Client: My target, a fibronectin type-III domain of the human collagen alpha-1(XX) chain, presents greasy side chains on exposed strands, with arginines in the neighbouring loops. How should a binder cover a surface that is part oily and part charged?

The target sequence is: PPSNLALASETPDSLQVSWTPPLGRVLHYWLTYAPASGLGPEKSVSVPGARSHVTLPDLQAATKYRVLVSAIYAAGRSEAVSATGQTACPA

The starting 89-residue minibinder is: STTYLYLKEEYDENGNYSAVGAIKLKDGRNAFILIIFDEEDDVYYVFLFFGKDSWHEAAKTLNEAKEIAKNLYKEYKGITEKIEVRKLQ

In silico complex, binder last:
């Protein structure tokens, strides 16, 4: 499983996500994200294993999101780790 | 009429293929299909994710991987009609 999942916000419509790669050969990372309130659609993105960061696009402003990250190996998907972060307020 | 499975296709910096498709279930939950080319094993893995559950299978070619994805779509949607894969822009 990935570690040190960190979320940062620079803008009202995106979140920057980073993590520490786990041991082993990761094919891709699978991320899911949704408003922490539960009042919004869950979205997903796949990130190539050579990267340990991604910017989540098209988010609602001033909204707390829950993000889960798991690693995908040839043997299967790892346990997920989660964190929350909030998008910036609109200007 | 034809039903389409939409896949968002991408190639990474090394030229390795991947694709993501969503299967919207009648109860409002989504299952997801992920196809990943593994250059070390020279194979395509087709993953299905549904909540915490996951399943995957290996295919030798992209066409075989897409056939697996179409069959998963049929099974989860509960349909028997013809499915074609379409690229999501």
């Amino acid at each position: 499983p990935p570690s040190n999942l960190a979320l940062a916000s620079e803008t009202p419509d995106s979140l920057q996500v980073s993590w520490t790669p786990p041991l082993g050969r990761v094919l891709h990372y699978w991320l899911t994200y949704a408003p922490a309130s539960g009042l919004g659609p869950e979205k997903s993105v796949s990130v190539p294993g050579a990267r340990s960061h991604v910017t989540l696009p098209d988010l609602q402003a001033a909204t707390k999101y829950r993000v889960l990250v798991s690693a995908i190996y040839a043997a299967g998907r790892s346990e997920a780790v989660s964190a929350t972060g909030q998008t910036a307020c609109p200007a | 009429s034809t039903t389409y499975l939409y896949l968002k296709e991408e190639y990474d910096e090394n030229g390795n293929y991947s694709a993501v498709g969503a299967i919207k279930l009648k109860d409002g939950r989504n299952a997801f299909i992920l196809i990943i080319f593994d250059e070390e094993d020279d194979v395509y893995y087709v993953f299905l994710f549904f909540g915490k559950d996951s399943w995957h299978e290996a295919a030798k070619t992209l066409n075989e991987a897409k056939e697996i994805a179409k069959n998963l779509y049929k099974e989860y949607k509960g349909i028997t009609e013809k499915i074609e894969v379409r690229k999501l822009q």

Consultant: We can judge each swap against the parent, meaning the best design so far. All structures and changes in binding here are computed, not measured.

Client: Binder Thr3, in the first strand, has no steady target contact. How does T3L change affinity?

Consultant: It is predicted to stay about the same. Leucine makes no lasting contact either, and the parent stays.

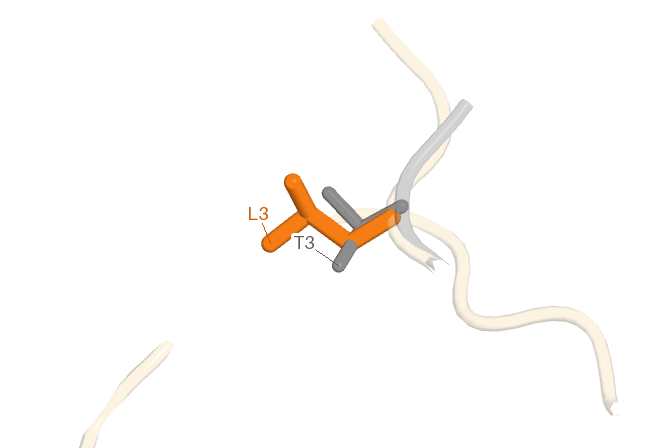
T3L, with the old side chain gray and the new one orange; target residues, otherwise blue, are too distant to appear. Here and below, any dashes link polar atoms that lie close in one sampled model; the discussion ignores those that don't recur across predictions.

Client: Binder Ile36, in the third strand, touches target Leu27, His28 and Ile72, while binder loop residue Glu40 meets target Arg25. How does I36V+E40W fare?

Consultant: Worse, by prediction. Trp40 still meets Arg25, but Val36 keeps only His28, although binder Leu34 gains target Trp30 and Ile72. Valine may be too short, but neither swap is isolated.

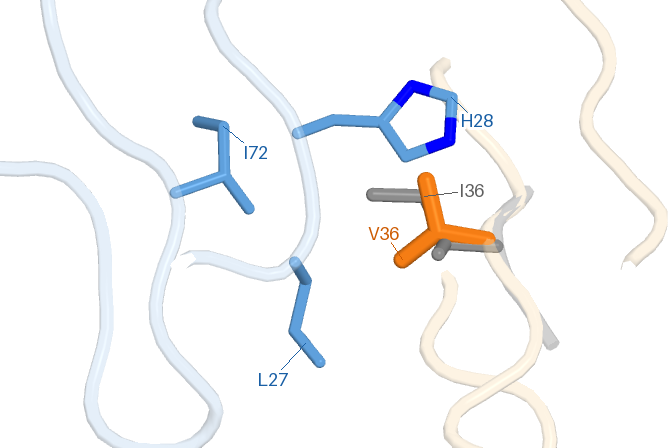
I36V beside target Leu27, His28 and Ile72.

Client: Binder Phe32, in the third strand, touches target Trp30 and Ser44; binder Phe49, in the fourth, touches target Trp30, Ile72 and Arg77. Does F32W+F49L reduce affinity?

Consultant: No, predicted affinity increases, and this becomes the parent. Trp32 adds target Lys43, while Leu49 gives up Ile72. Binder Leu34 now reaches Ile72, and binder Ser54 reaches Arg77. The broader indole may cover more surface while leucine lets its neighbours settle, but the credit belongs to the pair.

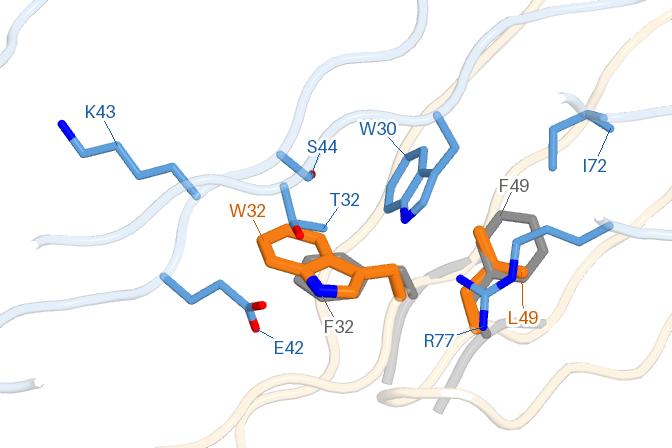
F32W+F49L with target Trp30, Lys43, Ser44, Ile72 and Arg77.

Client: Binder Ile36 lies against target Leu27, His28 and Ile72, and binder Ser54, in the fifth strand, against target Arg77. True or false: I36W+S54L binds less well than the parent.

Consultant: True, far less well in the prediction, which finds no reliable placement for the binder. Tryptophan may be too bulky there, though Leu54 could contribute.

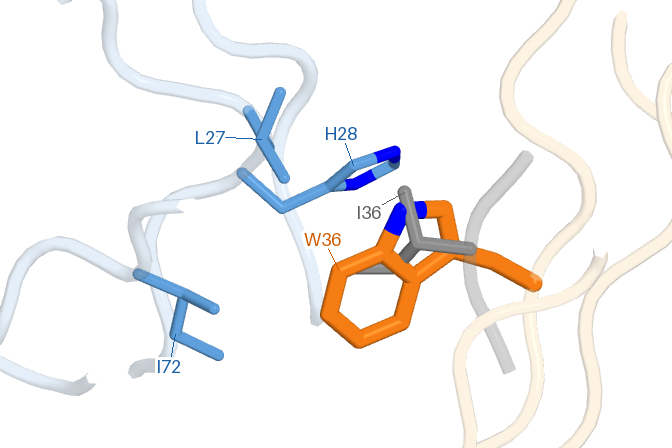
I36W with target Leu27, His28 and Ile72.

Client: Binder Glu10, in the first strand, has no stable partner on the target. Does E10S enhance affinity?

Consultant: No, computed affinity is comparable. Serine finds no partner either, so this charge seems unimportant to the interface. The swap is not kept.

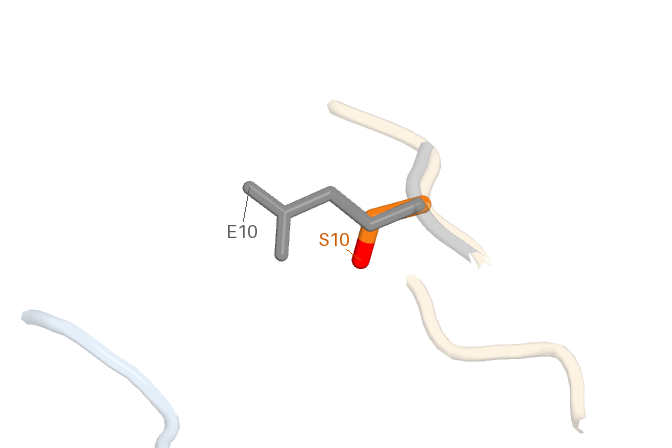
E10S, with no target residue near enough to draw.

Client: Binder Asp38, in the third strand, forms a salt bridge with target Arg25 and touches target Leu27. How does D38L change affinity?

Consultant: It is expected to lower it. Leucine keeps Leu27 but cannot pair with Arg25, and binder Asp41 loses its bridge to that arginine too. The negative charge probably anchors this edge of the interface.

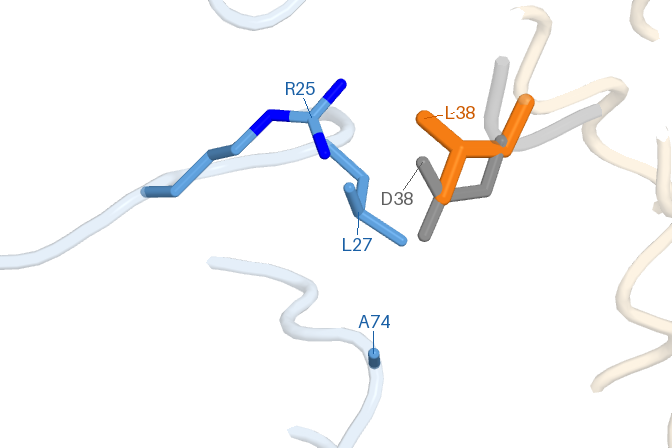
D38L near target Arg25, Leu27 and Ala74.

Client: Binder Asp12, in the first strand, rests on target Pro48, and the binder's loop residue Asp41 pairs with target Arg25. How does D12E+D41L compare with the parent?

Consultant: It is predicted to fare far worse. Glu12 has no steady contact, Leu41 only grazes Arg25, and binder Leu34 loses target Ile72. The losses may add up, but I cannot divide the blame.

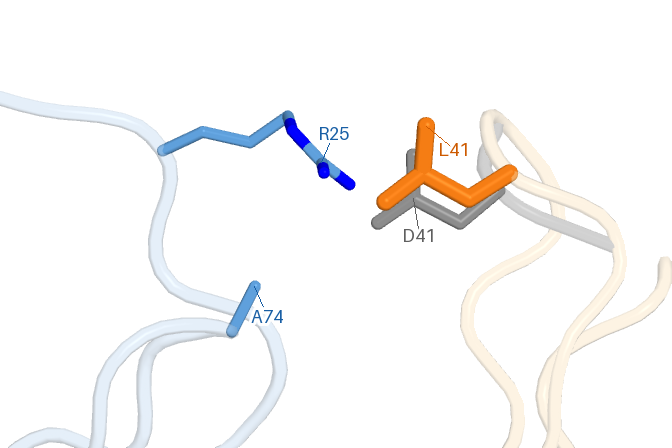
D41L with target Arg25 and Ala74.

Client: Does D41H alone, replacing that same partner of target Arg25, reduce affinity?

Consultant: No, modelled affinity seems steady, and the parent stays. His41 scarcely reaches Arg25, so this salt bridge looks dispensable. Its loss alone probably does not explain the previous design.

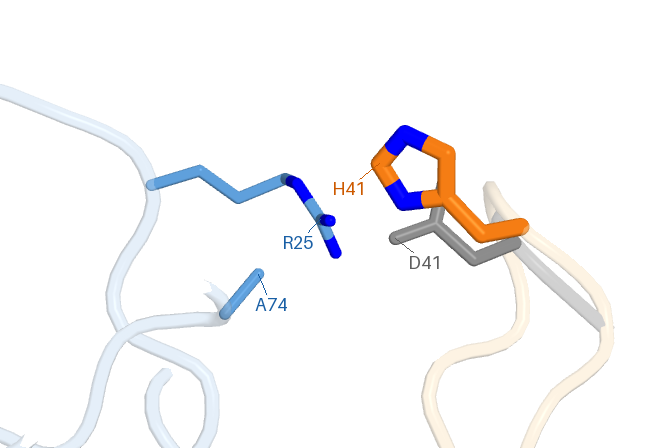
D41H with target Arg25 and Ala74.

Client: Binder Asn30, in the third strand, brushes target Glu42; binder Phe47, in the fourth, covers target Ile72 and Gly76. True or false: N30S+F47D weakens binding.

Consultant: True, and the predicted loss is large. Ser30 still brushes Glu42, but Asp47 hardly reaches Ile72. Binder Leu34 and Ile36 also lose Ile72, and binder Asp12 loses target Pro48, though binder His56 gains Gly76. Putting a charge against a greasy patch is the likelier cause, although the swaps come together.

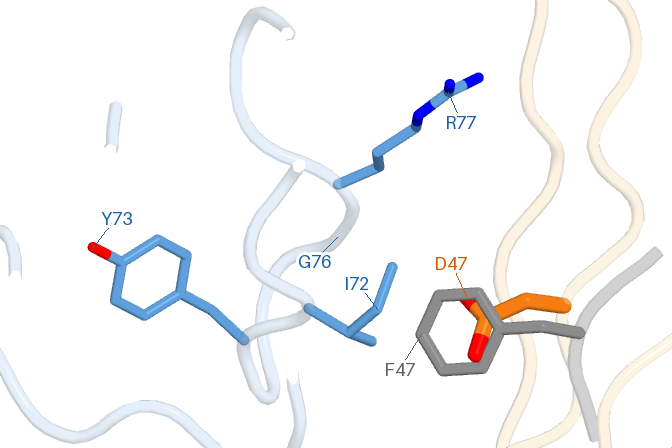
F47D beside target Ile72, Tyr73, Gly76 and Arg77.

Client: Back at binder Ile36, over target Leu27, His28 and Ile72, does I36T enhance affinity?

Consultant: No, predicted affinity is diminished. Thr36 touches His28 and hydrogen-bonds to it, but leaves Leu27 and Ile72, and binder Asp12 loses target Pro48. The hydrogen bond apparently cannot repay the lost hydrophobic coverage, which valine also gives up.

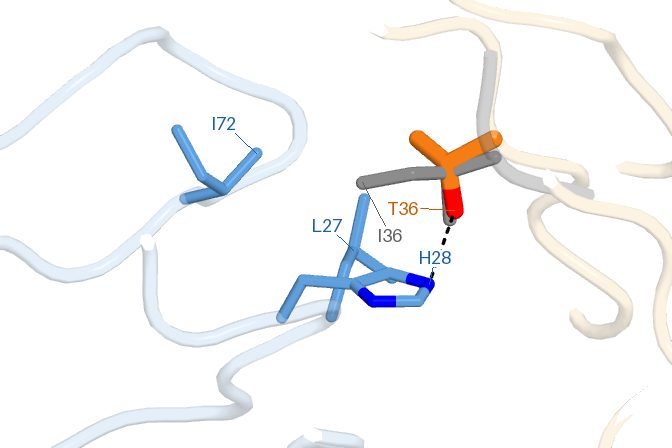
I36T against target Leu27, His28 and Ile72.

Client: Binder Ser18, in the second strand, just grazes target His28, and binder Ser54 touches target Arg77. What does S18H+S54W do to affinity?

Consultant: Little, by prediction, so the parent stays. His18 settles against His28, and Trp54 spans target Gly76 and Arg77. Extra contact need not help, perhaps because larger side chains cost more to hold still and strip of water.

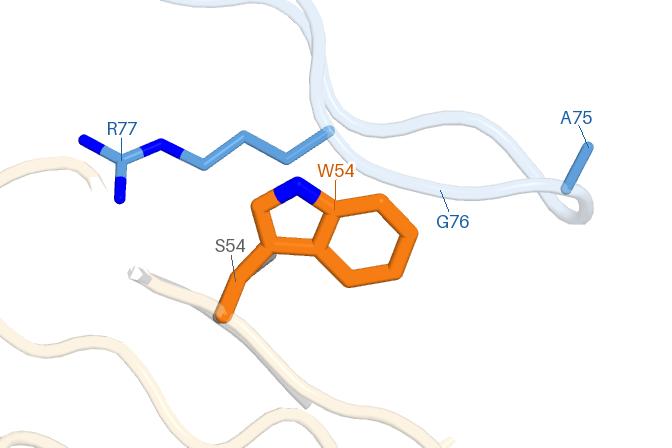
S54W near target Ala75, Gly76 and Arg77.

Client: Binder Val20, in the second strand, sits against target Trp30, with binder Ser54 again at target Arg77. How does V20P+S54N fare?

Consultant: Far worse, as modelled. Asn54 keeps Arg77, but Pro20 loses steady contact. Binder Asp12, Trp32 and Leu34 also lose target Pro48, Lys43 and Ile72, respectively. Proline lacks the backbone NH used in strand pairing, so I suspect a distorted sheet, though that swap is not isolated.

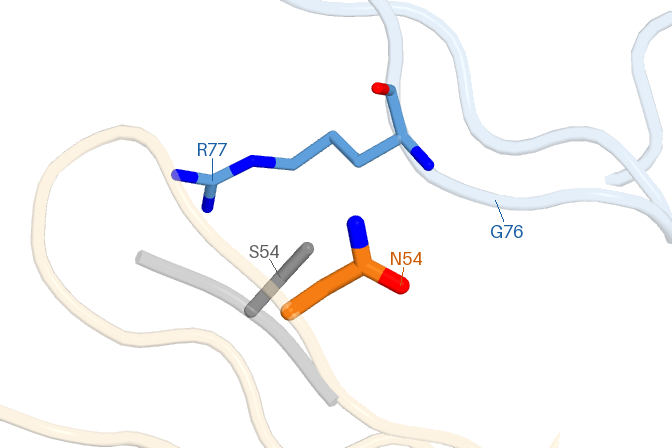
S54N beside target Gly76 and Arg77.

Client: Binder Leu34, in the third strand, touches target Ile72. Does L34F reduce affinity?

Consultant: Yes, computed affinity decreases. Phe34 reaches target His28, Trp30 and Ser46 as well as Ile72, but binder Ile36 loses Ile72 and binder Asp12 loses target Pro48. The ring may gain its contacts by displacing other parts of the interface.

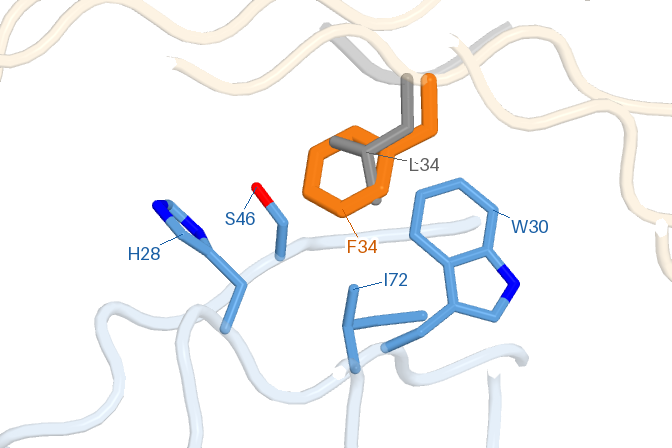
L34F among target His28, Trp30, Ser46 and Ile72.

Client: In the parent, Leu34 meets target Ile72, and Glu40 lies against target Arg25 and forms a salt bridge with it. True or false: with L34E+E40V, the binder no longer binds as well.

Consultant: True, it is predicted to do far worse, with no trustworthy bound arrangement. Burying a carboxylate among greasy residues and removing an arginine partner could both hurt.

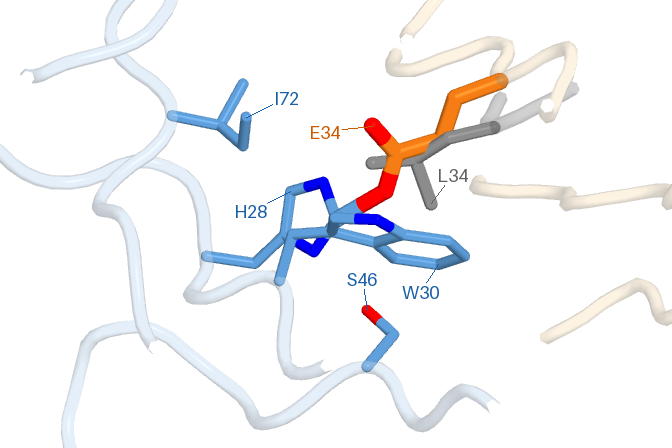
L34E with target His28, Trp30, Ser46 and Ile72.

Client: Binder Tyr45, in the fourth strand, covers target Leu27 and Ala74. Does Y45H enhance affinity?

Consultant: No, expected affinity is comparable, and the parent stays. His45 keeps those contacts, and binder His56 gains a hydrogen bond to the backbone of target Ala75. A smaller ring seems sufficient.

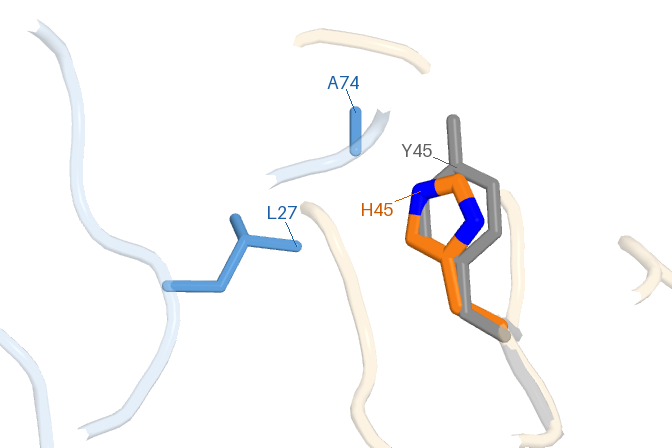
Y45H beside target Leu27 and Ala74.

Client: The binder's own Tyr73, in its helix, has no steady target contact. How does Y73L change affinity?

Consultant: It is predicted to raise it, making this the parent. Leu73 makes no steady contact either. Binder His56 gains the backbone hydrogen bond to target Ala75, but that also appears with Y45H without benefit, so the contacts do not explain the gain.

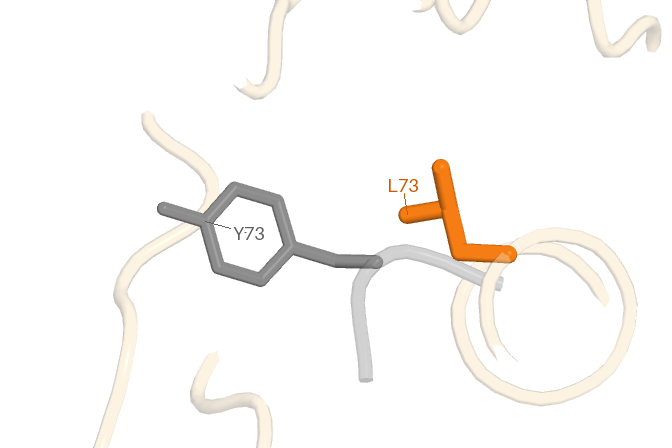
Y73L, with no target residue within drawing distance.

Client: Which design is best overall?

Consultant: The one carrying F32W+F49L+Y73L. It is predicted to be far better than the start, with a confidently modelled interface.

Its sequence is: STTYLYLKEEYDENGNYSAVGAIKLKDGRNAWILIIFDEEDDVYYVFLLFGKDSWHEAAKTLNEAKEIAKNLLKEYKGITEKIEVRKLQ

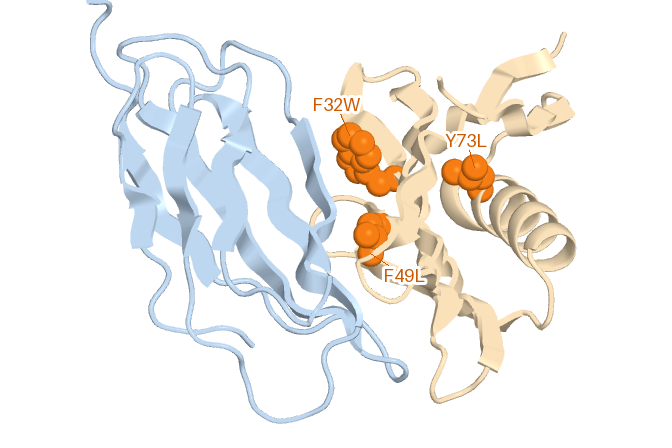
The whole final complex, with the target pale blue, the binder pale orange and side chains that differ from the start as orange spheres.

Client: So what does this target want from a binder?

Consultant: The predictions favor a sheet with closely fitted hydrophobic side chains. Binder Val20, Trp32 and Leu49 cover target Trp30, while binder Leu34, Ile36 and Phe47 surround target Ile72. Positions 34 and 36 suit medium aliphatic residues, and position 45 accepts tyrosine or histidine.

At the edges, they favor binder Asp38 facing target Arg25, whereas binder Asp41 can give way to histidine. The best design also has backbone hydrogen bonds from binder Gly51 and Asp53 to target Arg77, and binder His56 bonds to the backbone of target Ala74 and Ala75.

On the binder, they argue against phenylalanine at 34, threonine at 36 and leucine at 38. Less certainly, since the evidence comes from paired swaps, they disfavor acids at 34 or 47, valine or tryptophan at 36, proline at 20, and D12E+D41L. Preserving the fit around target Ile72 appears to matter more than simply adding contacts.